Student: How does a binder grip a patch that mixes exposed aromatic and aliphatic side chains with charges of both signs? Covering the greasy parts means working around groups that prefer water.

Tutor: That is the problem on CD209 antigen-like protein E from Haliotis rufescens, where the site spans a helix and neighbouring loops. The structures and binding outcomes here all come from computed models of the interface, not from measurement.

Student: The target sequence is: MPKGYHRMQVGQIVTYIKKHPKDRGWHDALRACQSEGASLVKMDSSKKQKLVDRKFPHFGRVYMWIGLNDVFQNDTFYWTDGERLTNIEAWIPGEPSLVAGGMDEDCVESRHGHKYMNDIPCHLLRSYLCEIDPLK

The starting binder, a nanobody, is: QVQLQESGGGLVQAGGSLRLSCAASAALDDFFLIGWYRQAPGKERAAAAAAFGRRRTAAADSVKGRFTISRDNAKNTVYLQMNSLKPEDTAVYYCAAYSLADLDESYWGQGTQVTVSS

Predicted starting complex, target first:
Amino acid sequence: MPKGYHRMQVGQIVTYIKKHPKDRGWHDALRACQSEGASLVKMDSSKKQKLVDRKFPHFGRVYMWIGLNDVFQNDTFYWTDGERLTNIEAWIPGEPSLVAGGMDEDCVESRHGHKYMNDIPCHLLRSYLCEIDPLK
Amino acid sequence: QVQLQESGGGLVQAGGSLRLSCAASAALDDFFLIGWYRQAPGKERAAAAAAFGRRRTAAADSVKGRFTISRDNAKNTVYLQMNSLKPEDTAVYYCAAYSLADLDESYWGQGTQVTVSS
Repeated sequence: MPKGYHRMQVGQIVTYIKKHPKDRGWHDALRACQSEGASLVKMDSSKKQKLVDRKFPHFGRVYMWIGLNDVFQNDTFYWTDGERLTNIEAWIPGEPSLVAGGMDEDCVESRHGHKYMNDIPCHLLRSYLCEIDPLK
Repeated sequence: QVQLQESGGGLVQAGGSLRLSCAASAALDDFFLIGWYRQAPGKERAAAAAAFGRRRTAAADSVKGRFTISRDNAKNTVYLQMNSLKPEDTAVYYCAAYSLADLDESYWGQGTQVTVSS
């Protein structure tokens, strides 16, 4: 396991998550994660979201990059591992605030609690979490 | 400058199969995403199928279950296996890749024609 990764159990699934100390643009953040065999965090359930918030409390009101993009299919979002975003309700009670339409190749950030997602220019500096899925 | 070269297009009867190839001039691991887009006559270019690095593949709903993408890293080549072809699959198929370093940087092939007859 690379240095600084914390084990986290989400139901029956185990994952490993690390907060990097330096804010980066989205592409640089993804490359930094990939250099350790990781990717940008995949916030695909409300249970995982709560566990991450508890483990990394300094992400309170901080915007962070997540591994969600619409590069393959305009206005259809995919995680960096290619899984389609299909169950938004597993995120947050109520509707997510995804900004769609005409924002091709913009990157996705999340706010603490993942109640709010926004597509913004990829070069902006944000904090980020890297995630290793041991089954991959 | 990355170059992408498609091959394998042609004429096929409905229900038939074709395999498209896309040879890249760079290592496949240099791409965030590499895959296939298609443009039917009079329509906008649309996603067909893609590989997200070495992890998952994705396909548009219209071809899911019929089109399968695979990669050969040693040959810097991705393949699109198209089965159960329908006349509505008739299009020019483009290989495209998005740079890992900048998702706004993309590379496109010249396209290969696939024609599916009734």

Tutor: Numbering runs sequentially along each chain, without an antibody scheme. Substitutions are always in the binder. Each round is compared with the parent sequence, the best so far, and only an improvement replaces it.

Student: The first round is R55K/L103F. In CDR2, R55 rests against target D81; in CDR3, L103 meets target W26, H27 and V71. Is binding better or worse?

Tutor: Worse, by prediction. The model cannot place this variant reliably, so there are no contacts to explain the loss or single out either substitution.

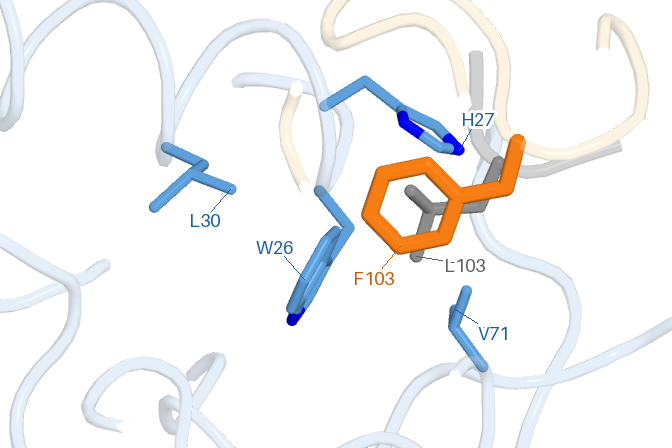
L103F near target W26, H27, L30 and V71, with the old side chain gray, the new one orange and target residues blue. Only one of the repeated predictions is pictured each time, with dashes for its possible hydrogen bonds; only those that persist from model to model count as bonds in the text.

Student: Does A58S/L100W enhance binding? A58 in CDR2 lies against target F72 and Y78, and L100 in CDR3 against target Q34.

Tutor: No, predicted binding is about the same, so the parent stays. S58 adds a hydrogen bond to the target's G82 backbone. W100 adds target L30 and a backbone hydrogen bond to R31, while binder L103 loses target V71. Gains and losses may cancel.

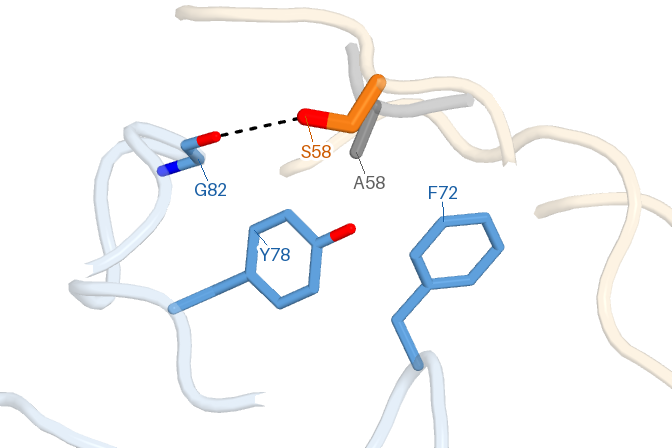
A58S beside target F72, Y78 and G82.

Student: Is R56G/A101L favourable? R56 in CDR2 lies along target D81 and G82 and forms a salt bridge with E83, but sits near the positive K42 and K136. A101 in CDR3 grazes target R31.

Tutor: Yes, it is predicted to be favourable and becomes the parent. G56 only brushes target D81, L101 settles against target R31, and binder F52 gains target T80, though binder L103 loses target W26 and V71. Relief of crowding or repulsion may outweigh the salt bridge, or leucine's longer reach may be what helps.

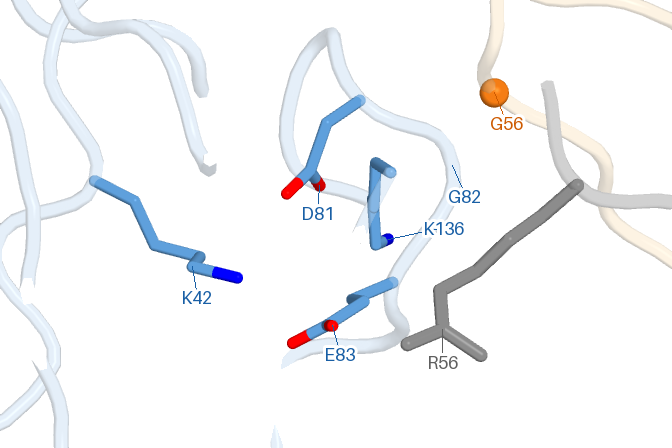
R56G among target K42, D81, G82, E83 and K136.

Student: Would Y98L/L101Y beat that parent? Both are in CDR3, with Y98 against target V71 and L101 against target R31.

Tutor: Probably not; it is predicted to fall short. Y101 keeps target R31, but L98 hardly reaches target V71, and binder F52 loses target Y78 and D81. Thinner coverage of these loops may be the cost.

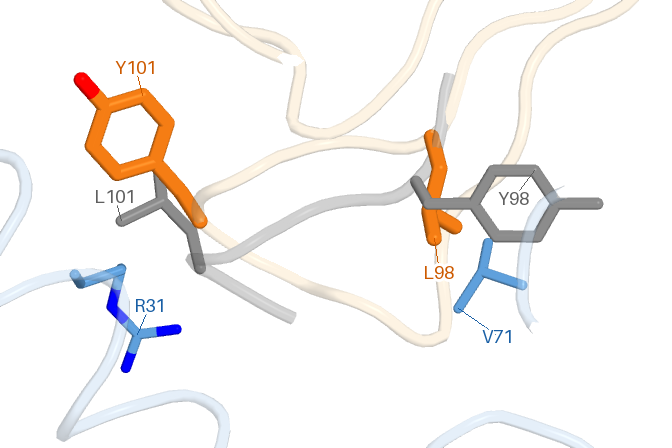
Y98L and L101Y with target R31 and V71.

Student: Would F52W/G56S make the binder better? F52 in CDR2 spans target F72, Y78, T80, D81 and G82, while G56 skims D81.

Tutor: Probably not; it looks far worse, and no dependable pose emerges. Tryptophan may be too large here, or the loop may need glycine's flexibility.

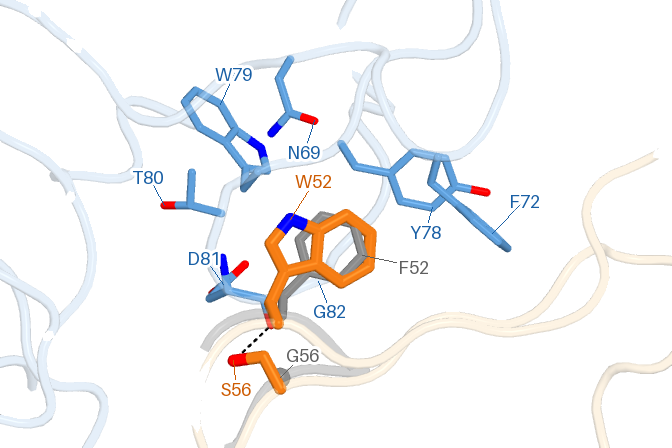
F52W and G56S near target F72, Y78, T80, D81 and G82.

Student: Next is F32W/L103F. F32 in CDR1 touches target W26, L30, N69, V71 and T80, and L103 now touches H27. Better or worse?

Tutor: Better in the prediction, and both substitutions carry forward. W32 meets target W26, H27, L30, N69 and V71, while F103 stays on H27. The larger ring plausibly fills more space between helix and loop, though its effect is not isolated.

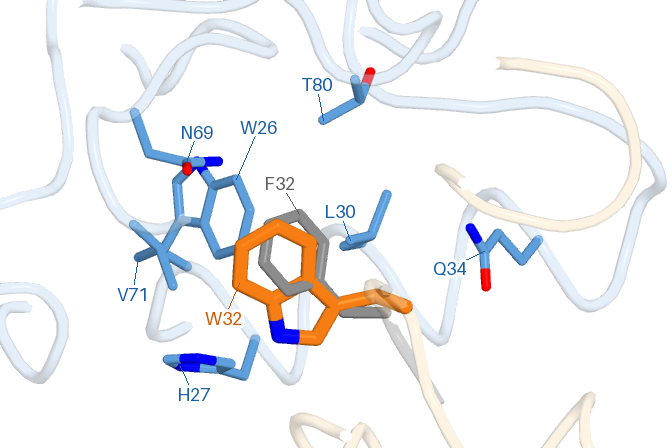
F32W among target W26, H27, L30, N69, V71 and T80.

Student: Does L33A/L101A enhance binding? L33 in CDR1 covers target V71 and F72, and L101 leans on target R31.

Tutor: No, predicted binding drops sharply. A33 only grazes target V71, and A101 scarcely reaches target R31. Methyl groups seem too short to maintain these contacts.

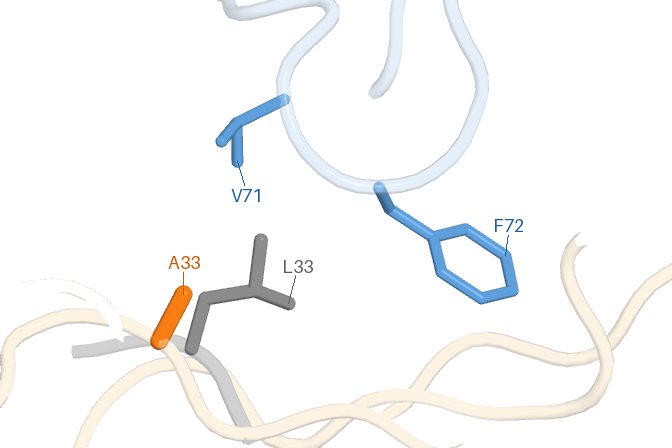
L33A beside target V71 and F72.

Student: Is F52N/G56N a favourable change? F52 still spans target F72, Y78 and T80 through G82, with G56 just touching D81.

Tutor: No, it is predicted to be strongly unfavourable, with no trustworthy placement. A small amide is probably a poor replacement for a ring among target aromatics, though losing glycine could also matter.

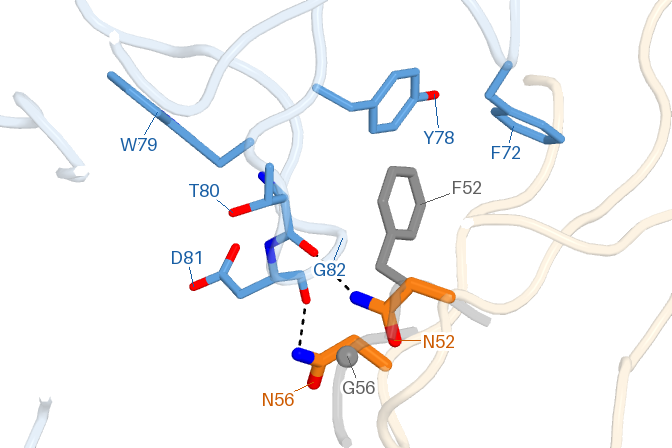
F52N and G56N near target F72, Y78, T80, D81 and G82.

Student: Would F52N/L101E beat the parent? It changes that same ring and the leucine against target R31, leaving G56 alone.

Tutor: Probably not; it is predicted to fall far short, again without a reliable pose. Glutamate could in principle pair with arginine, but it brings no rescue. The shared F52N is the likelier culprit.

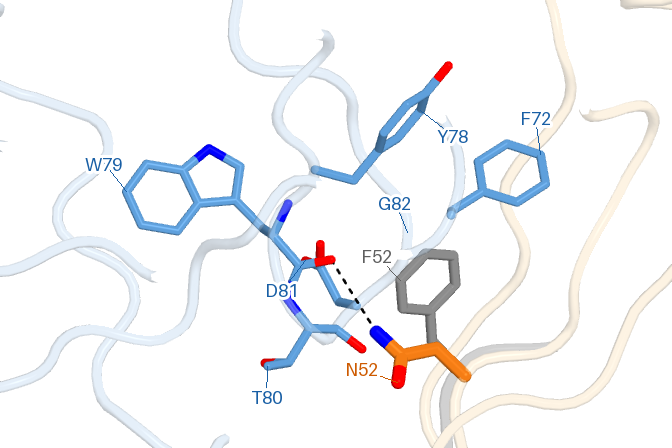
F52N near target F72, Y78, T80, D81 and G82.

Student: Would L33N/L101N improve things? These leucines touch target V71 and F72, and target R31, respectively.

Tutor: Probably not; it looks worse. N33 has no stable contact, and N101 only brushes target H27 and R31. Despite some new CDR3 contacts, binder W32 loses target W26, L30 and N69. I suspect that losing the nonpolar support at 33 shifts the binder.

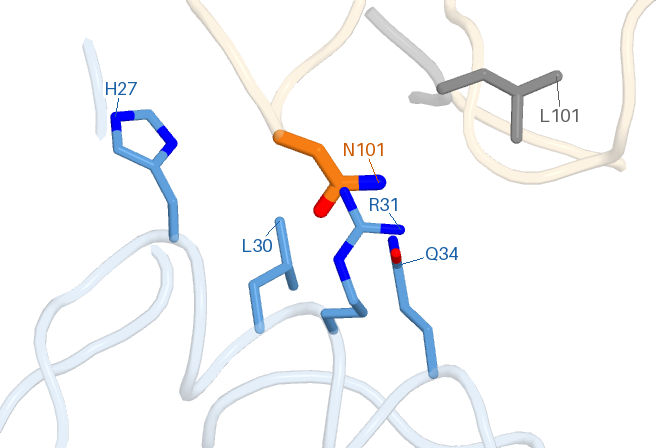
L101N near target H27, L30, R31 and Q34, with the old binder laid onto the new pose.

Student: What about R55K/F103R? R55 now just reaches target K136, and F103 lies against target H27. Better or worse?

Tutor: Predicted binding is better, making this the parent. K55 remains marginal, while R103 keeps target H27 and forms a salt bridge with target D28. That charge pair is a plausible reason, although both substitutions arrive together.

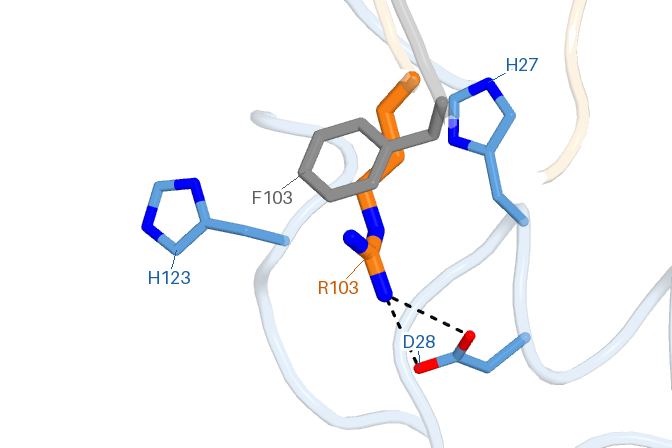
F103R with target H27, D28 and H123.

Student: Does W32F/G56R enhance binding? W32 contacts target W26, L30, N69, V71 and T80, and G56 skims D81.

Tutor: No, restoring these original residues greatly reduces predicted binding. R56 lies against target D81, but F32 loses target N69 and T80. The smaller ring may bridge the site less well, and arginine may disturb CDR2.

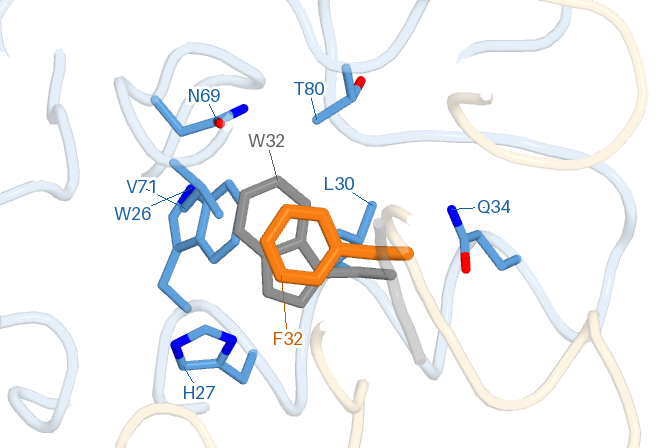
W32F among target W26, L30, N69, V71 and T80.

Student: Is A59V/S99Y favourable? A59 in CDR2 lightly touches target F72 and Y78, and S99 in CDR3 lightly touches target H27.

Tutor: No, the prediction is strongly unfavourable. V59 remains peripheral, and Y99 finds no lasting partner. The contacts do not explain so large a loss.

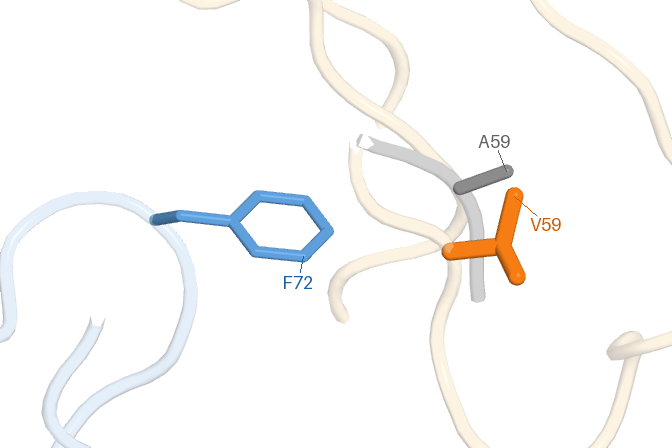
A59V near target F72.

Student: Would I34V/L101N beat the parent? I34 in CDR1 has no steady contact with the target, and L101 rests on target R31.

Tutor: Most likely, yes; it is predicted to bind better and carries forward. V34 also stays off the target, while N101 hydrogen-bonds to target R31. The amide may suit arginine's polar end, or valine may help indirectly. L101N's earlier loss came alongside L33N and in another parent, so context seems to matter.

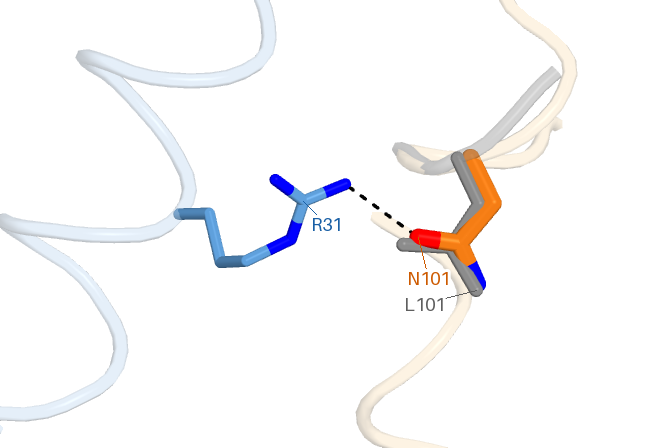
L101N beside target R31.

Student: Would A50I/Y98F make the binder better? A50 in CDR2 sits against target F72, and Y98 against target V71.

Tutor: Probably not; it looks far worse, and its placement is uncertain. Isoleucine may crowd the target's F72, but the missing tyrosine hydroxyl could also contribute.

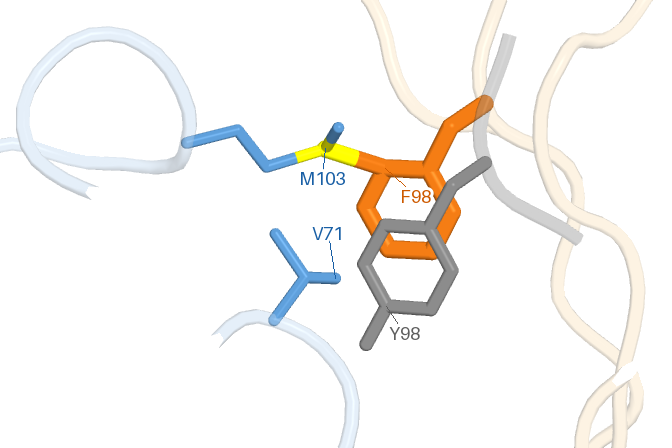
Y98F near target V71 and M103.

Student: Now F52L/A59V. F52 covers target F72, Y78 and T80 through G82, while A59 grazes F72 and Y78. Better or worse?

Tutor: Far worse, as modelled. L52 keeps only target T80, and V59 stays peripheral. Binder W32 also loses target T80, and binder L100 loses target H27. Leucine apparently cannot match the ring's breadth, though A59V appeared in another large loss too.

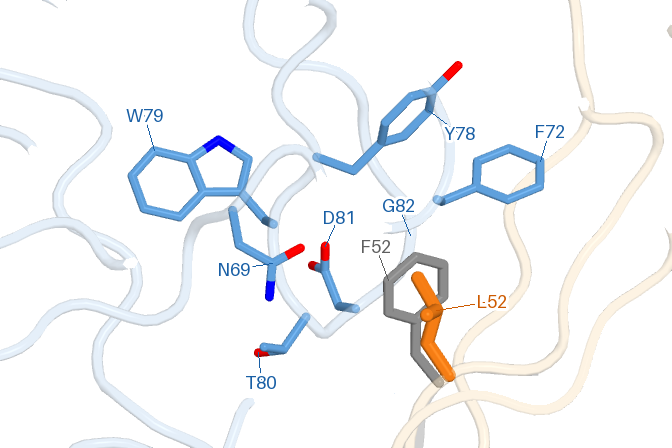
F52L near target F72, Y78, T80, D81 and G82.

Student: Does G56R/A58H enhance binding? G56 brushes target D81, and A58 lies against target F72 and Y78.

Tutor: No, predicted binding falls steeply. R56 forms salt bridges with target D81 and E83 but approaches the positive K42. H58 hydrogen-bonds to the target's G82 backbone yet loses F72, and binder W32 and F52 both lose target T80. The new polar bonds seem not to repay the disturbed fit.

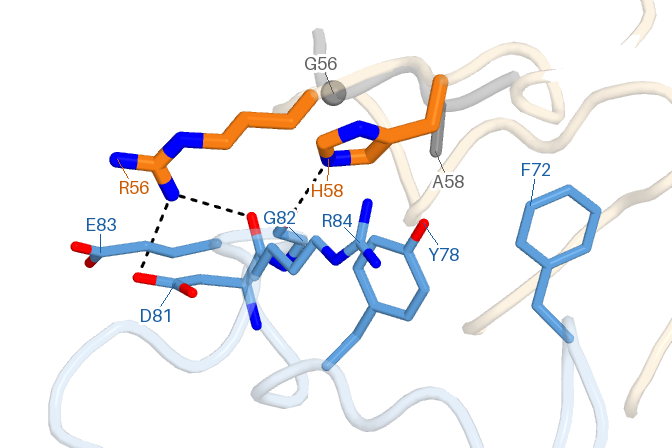
G56R and A58H near target F72, Y78, D81, G82, E83 and R84, with the old binder laid onto the new pose.

Student: Is F31Y/T57Q favourable? F31 in CDR1 grazes target Q34, and T57 in CDR2 grazes target D81 and G82.

Tutor: No, it is predicted to be strongly unfavourable. Y31 has no steady partner, and Q57 stays marginal. Binder W32 loses target T80, binder L100 loses target H27, and binder D104 nears the similarly charged target E105. A shifted pose may be responsible.

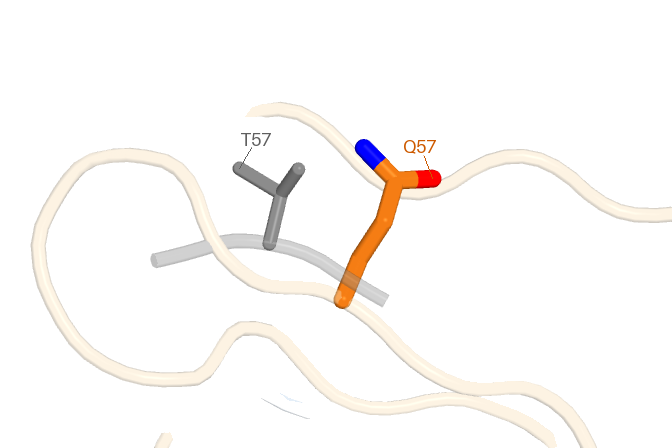
T57Q, with no target residue close enough to be drawn.

Student: Which design is best overall?

Tutor: The parent from the I34V/L101N round, which differs from the start by F32W/I34V/R55K/R56G/L101N/L103R. Its modelled interface is confident, and it is predicted to bind far better than the start.

Its sequence is: QVQLQESGGGLVQAGGSLRLSCAASAALDDFWLVGWYRQAPGKERAAAAAAFGRKGTAAADSVKGRFTISRDNAKNTVYLQMNSLKPEDTAVYYCAAYSLNDRDESYWGQGTQVTVSS

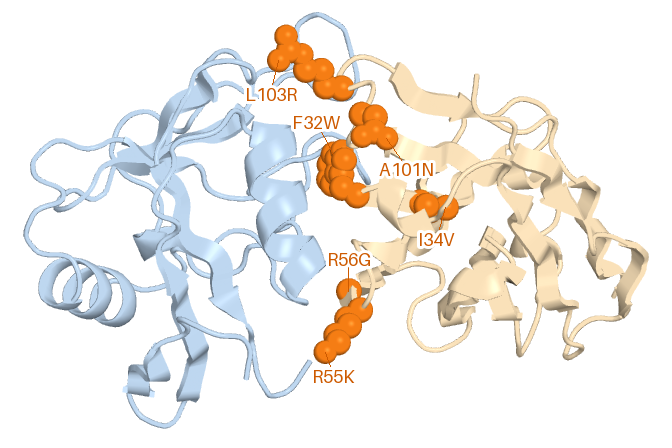
The whole final complex, with the target pale blue, the binder pale orange and side chains that differ from the start as orange spheres.

Student: So what does this target want from a binder?

Tutor: The predictions favour a close nonpolar fit around target V71, F72 and Y78. Binder L33 and Y98 cover V71, F52 spreads from F72 to G82, and small alanines at 47, 50 and 58 line F72. Binder W32 links the target's helix to its loops, with L100 along the helix. In the framework, Y37 hydrogen-bonds to the target's F72 backbone and D61 pairs with target R84, though neither is varied.

At the helix, the predictions favour side chains that reach target R31 and H27, and these can be polar. Binder N101 hydrogen-bonds to R31, and binder R103 lies against target H27 and H123, although its salt bridge to D28 is absent from the final model. Glycine is favoured at binder position 56.

The models argue against replacing F52, shrinking residues 32 or 33, or adding bulk at 50, 56 or 59, with the caution that every substitution comes paired with another. They also suggest avoiding extra salt bridges that come at the expense of the nonpolar fit.